User: A tryptophan lies among the strands of this site, with charged loops nearby. The target is a DUF3757 domain-containing protein: MWWSKTLILGSLAWLFSSSVFAGKVSCPPVLKEGNKTHRMNLVDVFVGPPEERASLLPDTDEKMVWTLKDSQDYAKKHNTSVFLVCQYKGTHKTATVKVPTTAQKCSAWYGDSKEELYASCE

The starting design, our first reference, is an 85-residue minibinder: DNEKLKKVLEIILERVKKVDPEDLLDVLWDIYDEVRDMGFKMRSLHYIMKQLWYFSEMPVEEVIAIVEEMLKKGNYDFSRAPFLQ

A model of the two together, with the target as the first chain:
């Protein structure tokens, strides 16, 4: 007896939905290296590739907020992107996240303790 | 505050001179933990942290030379990105 093949009609709709909602990006608040975990302790925002070191200043002395309008205009004109760079205590490893062209602001903030840094752009 | 910034440079110099190169990253982040309590405004603290991160990628002798030059010239301005290769 030959049994029939099964067609896989997958969750392609879910994958497409995920792609459509790529308007917000975040730093991982923790980075894992093998058995070690590292908390994020520095966030920076760059226009152009981070190796060019064109970092942006936060808007004020009081909050880690970056308004992106001018930077996105510059990035569009120069065919480059805004990048969110996440750095972690105890390692040189970083997470570099390309910021969507629709994002208007990046923010970083602390949770209940100064050991809990978070960051996102949207 | 120039006096606090000078203090930060002095702390960096003192500790980096004593460090084994493999421990430089850890020592600089220990310094950052102290700097967080010195009452800097957010943008100043951000620049100090960026400078410490750049130092963590340099040879120890280069960090020492840069900090000694900053102290000698009385230039405590962390607001500029380092121009070092």
């Amino acid at each position: 007896m030959w049994w029939s093949k099964t067609l896989i009609l997958g969750s392609l709709a879910w994958l497409f939905s995920s792609s459509v909602f790529a308007g917000k990006v975040s730093c991982p608040p923790v980075l894992k290296e093998g058995n070690k975990t590292h908390r994020m302790n520095l966030v920076d925002v760059f226009v152009g590739p981070p190796e060019e070191r064109a970092s942006l200043l936060p808007d004020t002395d009081e909050k880690m907020v970056w308004t992106l309008k001018d930077s996105q205009d510059y990035a569009k004109k120069h065919n480059t992107s805004v990048f969110l760079v996440c750095q972690y205590k105890g390692t040189h490893k970083t997470a570099t996240v390309k910021v969507p062209t629709t994002a208007q602001k990046c923010s970083a903030w602390y949770g209940d303790s100064k050991e809990e840094l978070y960051a996102s752009c949207e | 505050d120039n006096e606090k910034l000078k203090k930060v440079l002095e702390i960096i110099l003192e500790r980096v001179k004593k460090v084994d190169p493999e421990d430089l990253l850890d020592v600089l982040w220990d310094i950052y933990d102290e700097v967080r309590d010195m009452g800097f405004k957010m943008r100043s603290l951000h620049y100090i942290m960026k400078q410490l991160w750049y130092f963590s990628e340099m040879p120890v002798e280069e960090v020492i030379a840069i900090v000694e030059e900053m102290l000698k010239k009385g230039n405590y301005d962390f607001s500029r990105a380092p121009f070092l290769q």

How does it sit on the target?

Advisor: Its second and third helices supply most of the contacts. Every structure and change in binding discussed here is a computed prediction, with no measurement to confirm it.

User: Binder Tyr47 touches target Leu57, and binder Trp53 rests on target Leu42 and Gln87. True or false: the Y47L, W53K mutant would outperform the reference.

Advisor: False, they are predicted to tie. Leu47 still reaches Leu57, while Lys53 keeps only Gln87, suggesting that neither aromatic ring is essential.

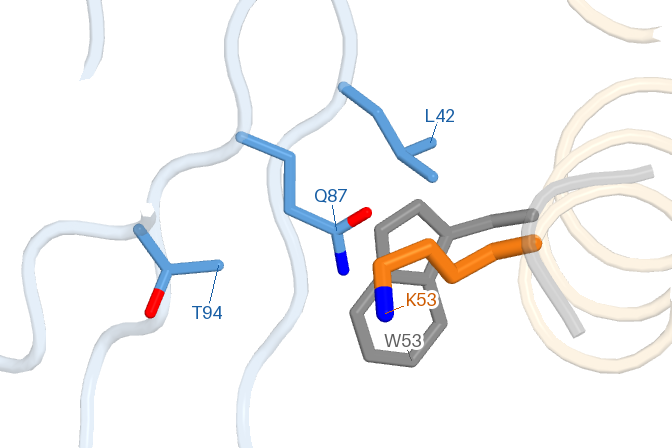
W53K, with the old side chain gray, the new one orange, and target Leu42, Gln87 and Thr94 blue. Dashes in these pictures mark polar contacts in a single prediction; the discussion ignores those that don't recur across predictions.

User: Binder Met42 lies along target Asp61 to Met64, sharing a backbone hydrogen bond with Asp61. How would M42E with W53R change the interaction?

Advisor: The prediction is little change. Glu42 keeps that bond but packs against Glu62 alone, while Arg53 hydrogen-bonds to the target backbone at Tyr88, Thr91 and His92. Gains and losses may cancel.

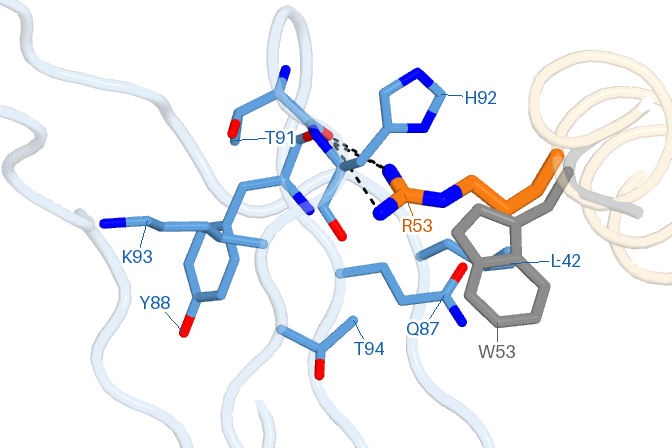
W53R beside target Leu42, Gln87, Tyr88, Thr91 and His92.

User: Binder Lys41, in the loop before Met42, also touches target Asp61. After K41I and M42A, how well does it bind?

Advisor: Far less well, by prediction, and no reliable pose emerges. Both substitutions may remove support from the Asp61 loop, but their effects cannot be separated.

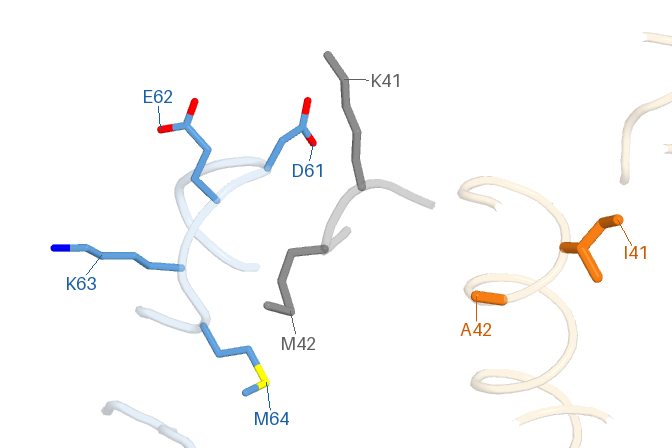
K41I and M42A laid onto the earlier pose, beside target Asp61 to Met64.

User: Binder Arg36 hydrogen-bonds to the backbone of target Lys114 and pairs with Glu115. Does the R36Y mutant bind more tightly or more loosely?

Advisor: Neither; its predicted binding is about the same. Tyr36 rests against target Tyr110 and Lys114, perhaps replacing the polar interactions with comparable packing.

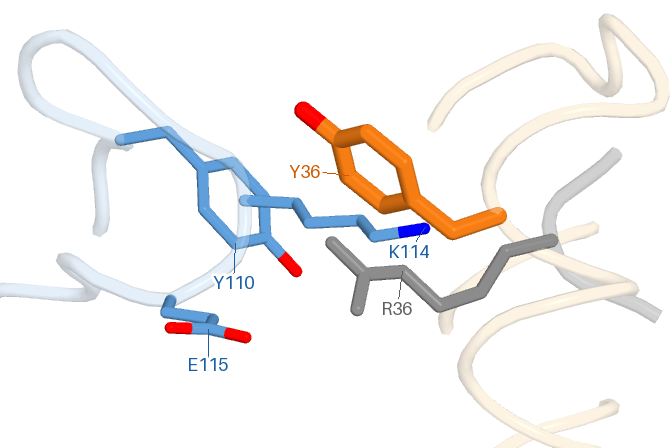
R36Y among target Tyr110, Lys114 and Glu115.

User: Binder Glu57 grazes target His92, a helical turn from Trp53 on Leu42 and Gln87. Does W53S with E57Q improve binding?

Advisor: No, computed binding is on a par. Ser53 hydrogen-bonds to Gln87 and Gln57 stays peripheral. Bulk at binder position 53 again seems dispensable.

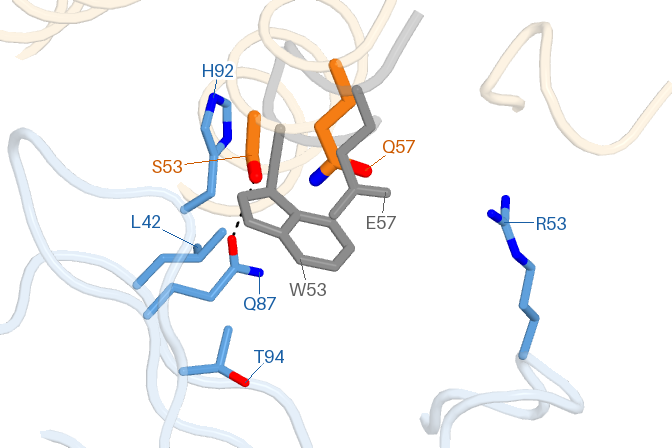
W53S and E57Q near target Leu42, Gln87 and His92.

User: Binder His46 hydrogen-bonds to target Asp44 and touches Pro58 and Trp66. True or false: H46Y with W53Y would outperform the reference.

Advisor: False, a tie is predicted. Tyr46 keeps those partners and adds target Leu42 and a bond to the Val43 backbone, while Tyr53 keeps the tryptophan's contacts. Binder Met42 loses its backbone bond as Arg43 gains one, so the changes may balance.

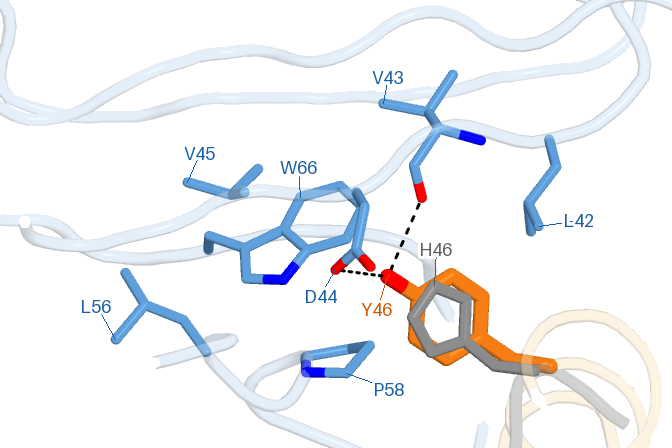
H46Y beside target Val43, Asp44, Pro58 and Trp66.

User: How would H46W, replacing that same histidine, change the interaction?

Advisor: It is predicted to strengthen it greatly, and this mutant becomes the reference. Trp46 gives up target Asp44, hydrogen-bonds to the Val43 backbone and lies against Pro58 and Trp66. The broad indole probably suits this nonpolar patch while its NH satisfies a backbone carbonyl. Binder Arg43 and Ser56 also gain hydrogen bonds, to target Asp61 and His92 respectively.

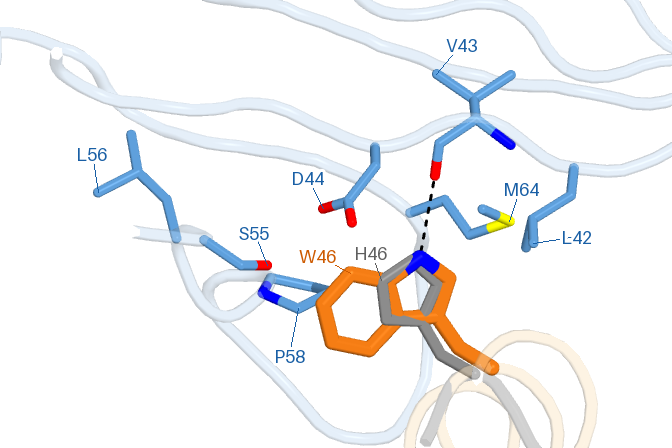
H46W beside target Val43, Asp44, Pro58 and Met64.

User: Binder Leu25 touches target Gly90 to His92, and Met42 now lies along target Glu62 to Met64. After L25F and M42V, how well does it bind?

Advisor: Less well than the reference, the prediction says. Phe25 loses Gly90, Val42 keeps the methionine's partners, and the recently gained Arg43 and Ser56 bonds disappear. Either new shape could shift how the helices sit.

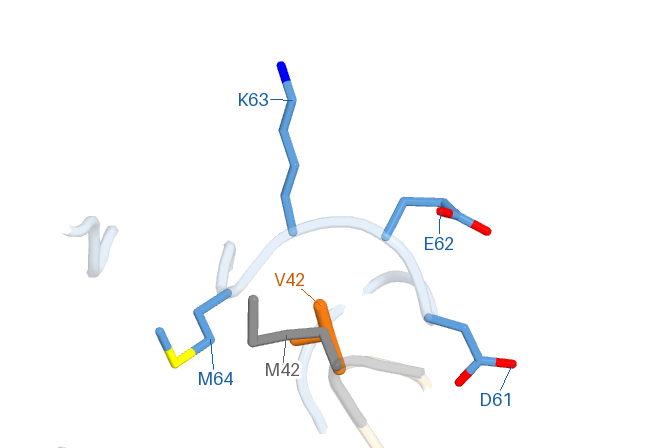
M42V against target Asp61 to Met64.

User: Binder Tyr54 leans on target Arg53. Does Y54E make binding tighter or looser?

Advisor: Neither; it is expected to bind about as well. Glu54 forms a salt bridge with that arginine, apparently an even exchange for the ring's packing.

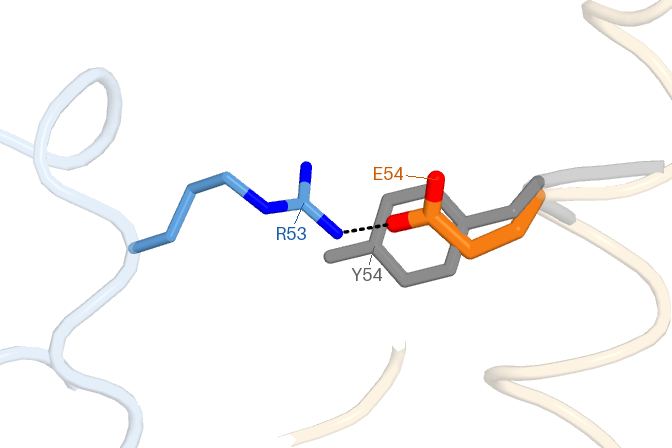
Y54E beside target Arg53.

User: Binder Met49 touches target Leu42, and Trp53 now meets target Gln87, His92 and Thr94. Does M49K with W53Y improve binding?

Advisor: No, predicted binding declines sharply. Lys49 bonds to the backbone of target Asn41, Tyr53 touches Leu42 and Gln87, and binder Trp46 loses target Pro58. Given the earlier tolerance at position 53, a long, charged lysine beside Leu42 is the likelier cause, though it is not tested alone.

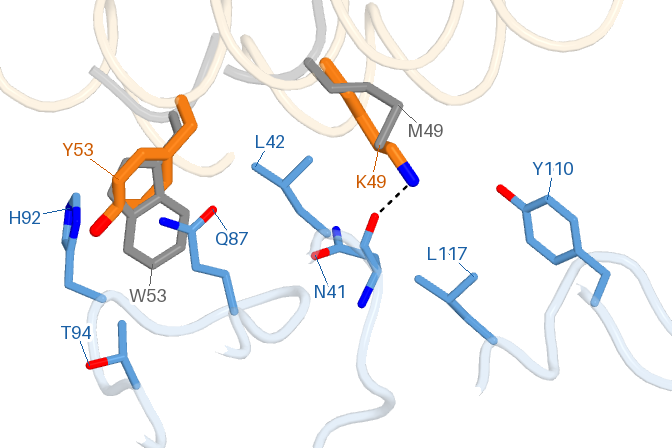
M49K and W53Y near target Asn41, Leu42 and Gln87.

User: Binder Arg43 bonds to the backbone of target Pro58, touches Thr60 and forms a salt bridge with Asp61. Binder Leu25 sits by target Gly90 to His92. True or false: L25S with R43N would outperform the reference.

Advisor: False, it is predicted to underperform badly, with no dependable placement. Shortening both side chains plausibly loosens two separate footholds.

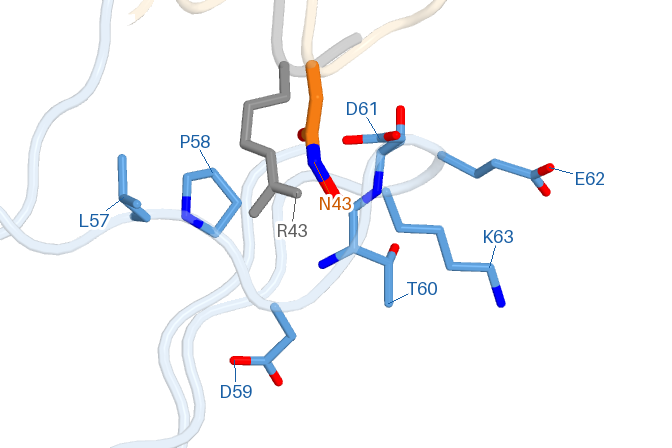
R43N beside target Pro58, Thr60 and Asp61.

User: Binder Asp33 pairs with target Lys89, and binder Glu57 touches target His92. How would D33E with E57D change the interaction?

Advisor: It is expected to weaken it. Both residues keep their charges and partners, so the contacts offer no clear explanation.

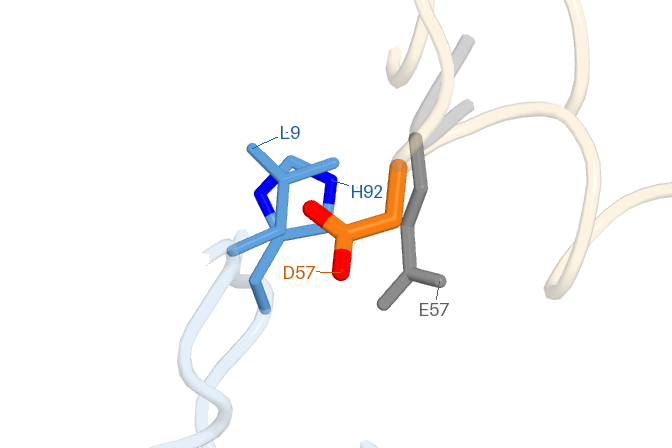
E57D near target Leu9 and His92.

User: After K41T, at the binder loop position touching target Asp61, how well does it bind?

Advisor: About as well as before, by prediction. Thr41 still touches Asp61, so a positive charge seems unnecessary here.

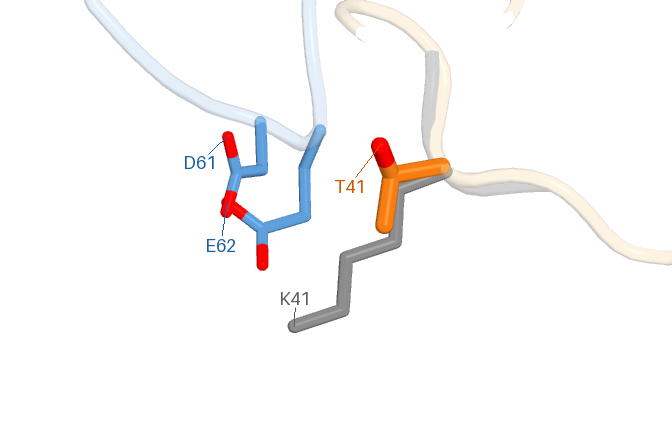
K41T beside target Asp61 and Glu62.

User: Binder Arg36 still lies against target Lys114 and bonds to its backbone. Does the R36D mutant bind more tightly or more loosely?

Advisor: Far more loosely, as modelled. Asp36 gains a salt bridge to Lys114 but loses the packing and backbone bond, and binder Met42 loses its bond to target Asp61. Aspartate may be too short, and nearby target Glu115 may repel it.

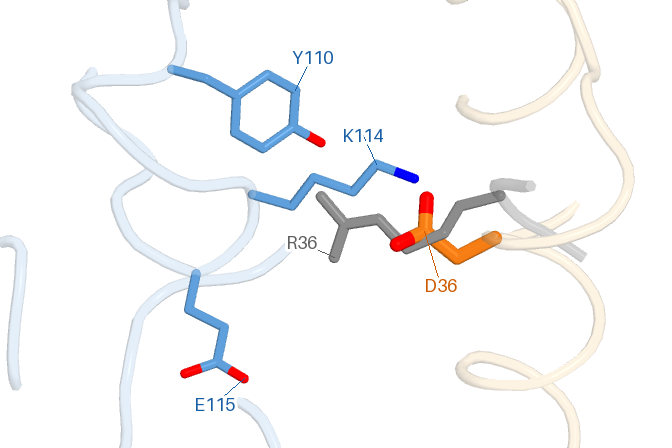
R36D among target Tyr110, Lys114 and Glu115.

User: Next to Arg36, binder Asp37 forms a salt bridge with target Lys114. Does R36E with D37A improve binding?

Advisor: No, computed binding declines. Glu36 touches and pairs with Lys114 without bonding to its backbone, and Ala37 makes no lasting contact. An acid at position 36 again looks unsuitable, though losing Asp37 may contribute.

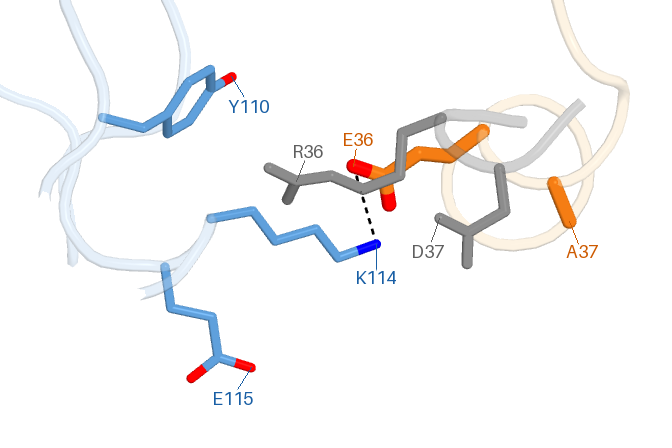
R36E and D37A near target Tyr110, Lys114 and Glu115.

User: Binder Arg43 holds target Pro58, Thr60 and Asp61. True or false: R43E alone would outperform the reference.

Advisor: False, its predicted binding is far weaker, and its pose is uncertain. Reversing the charge probably turns attraction to this acidic loop into repulsion.

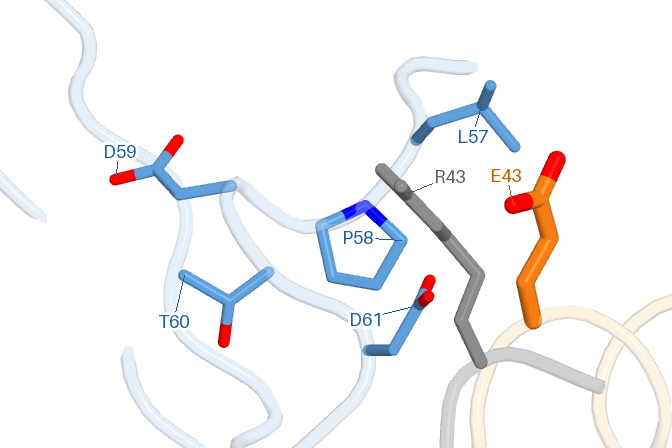
R43E beside target Pro58, Asp59, Thr60 and Asp61.

User: Binder Met42 lies along target Glu62 to Met64, and Met49 on target Leu42. How would M42I with M49I change the interaction?

Advisor: It is predicted to weaken it. Both isoleucines keep those partners, but binder Arg43 loses its salt bridge and backbone bond to target Asp61. Branching near the backbone at position 42 may disturb its neighbor, as with valine, although neither substitution appears alone.

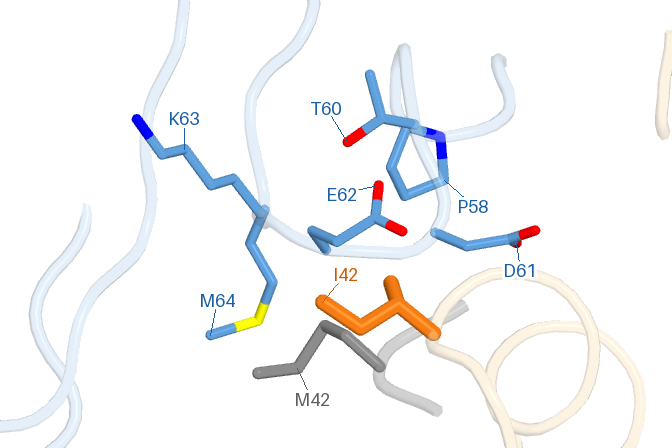
M42I against target Pro58 and Asp61 to Met64.

User: Binder Trp29 touches target Asn41 and Lys89, while Met49 touches target Leu42. After W29E and M49N, how well does it bind?

Advisor: Far better, by prediction, making this mutant the reference. Glu29 stays against Lys89 and hydrogen-bonds to the backbone of target Gly90. Asn49 keeps Leu42 and bonds to the backbone of Asn41. Polar groups seem to suit this accessible backbone, but the gain belongs to the pair.

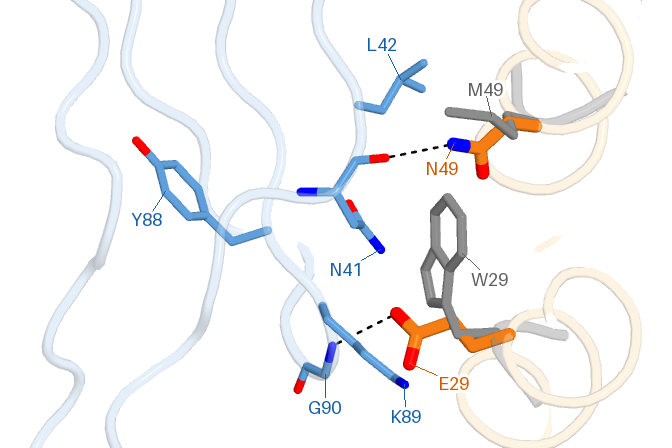
W29E and M49N near target Asn41, Leu42, Lys89 and Gly90.

User: With binder Asn49 on target Asn41 and Leu42, does N49T improve binding?

Advisor: No, predicted binding falls steeply. Thr49 touches Leu42 but loses the Asn41 bond. Lysine makes such a bond in a much poorer mutant, so asparagine's advantage probably combines the bond with a compact, neutral side chain.

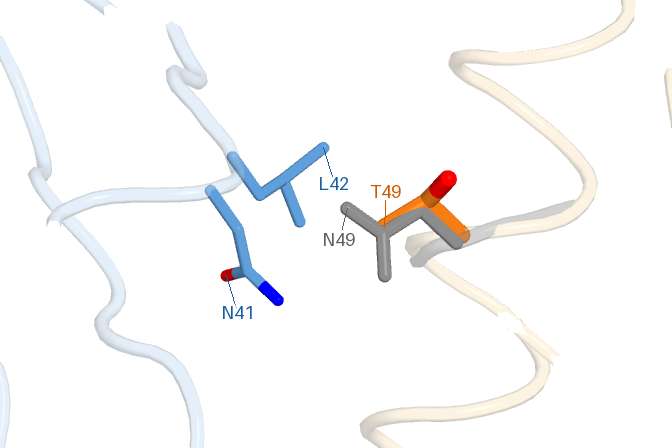
N49T beside target Asn41 and Leu42, with the old binder laid onto the new pose.

User: Which design is best overall?

Advisor: The one carrying H46W, W29E and M49N, which has a confidently modelled interface and is predicted to bind far better than the start: DNEKLKKVLEIILERVKKVDPEDLLDVLEDIYDEVRDMGFKMRSLWYINKQLWYFSEMPVEEVIAIVEEMLKKGNYDFSRAPFLQ

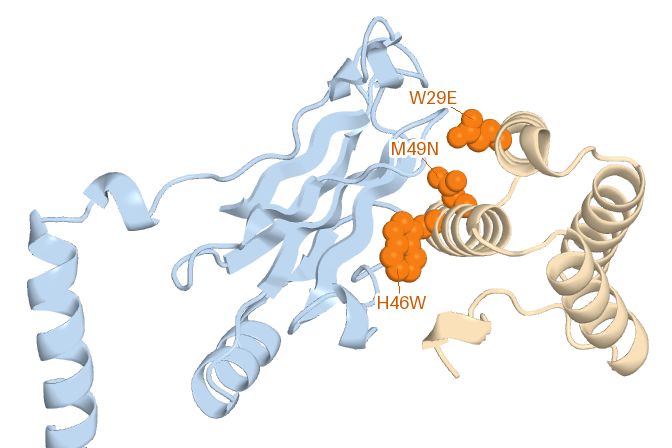
The final complex, with the target pale blue, the binder pale orange, and the side chains changed by W29E, H46W and M49N as orange spheres.

User: What does this target want from a binder?

Advisor: The predictions favor a third helix with arginine at 43 for the target's acidic Asp61 loop, tryptophan at 46 against target Pro58 and Trp66, and asparagine at 49 for target Asn41. All three side chains hydrogen-bond to the target's backbone. On the second helix, they favor Glu29, tried only alongside Asn49, and arginine or tyrosine at 36. Keeping binder Leu25, Asp33 and Met42 looks prudent, though that evidence comes from paired substitutions. Positions 41, 47, 53 and 54 tolerate some variety.

The predictions disfavor acids at 36 and 43 and threonine at 49, and, less certainly, lysine at 49 and alanine, valine or isoleucine at 42. They give no reason to trade a bond to the target's backbone for a new salt bridge.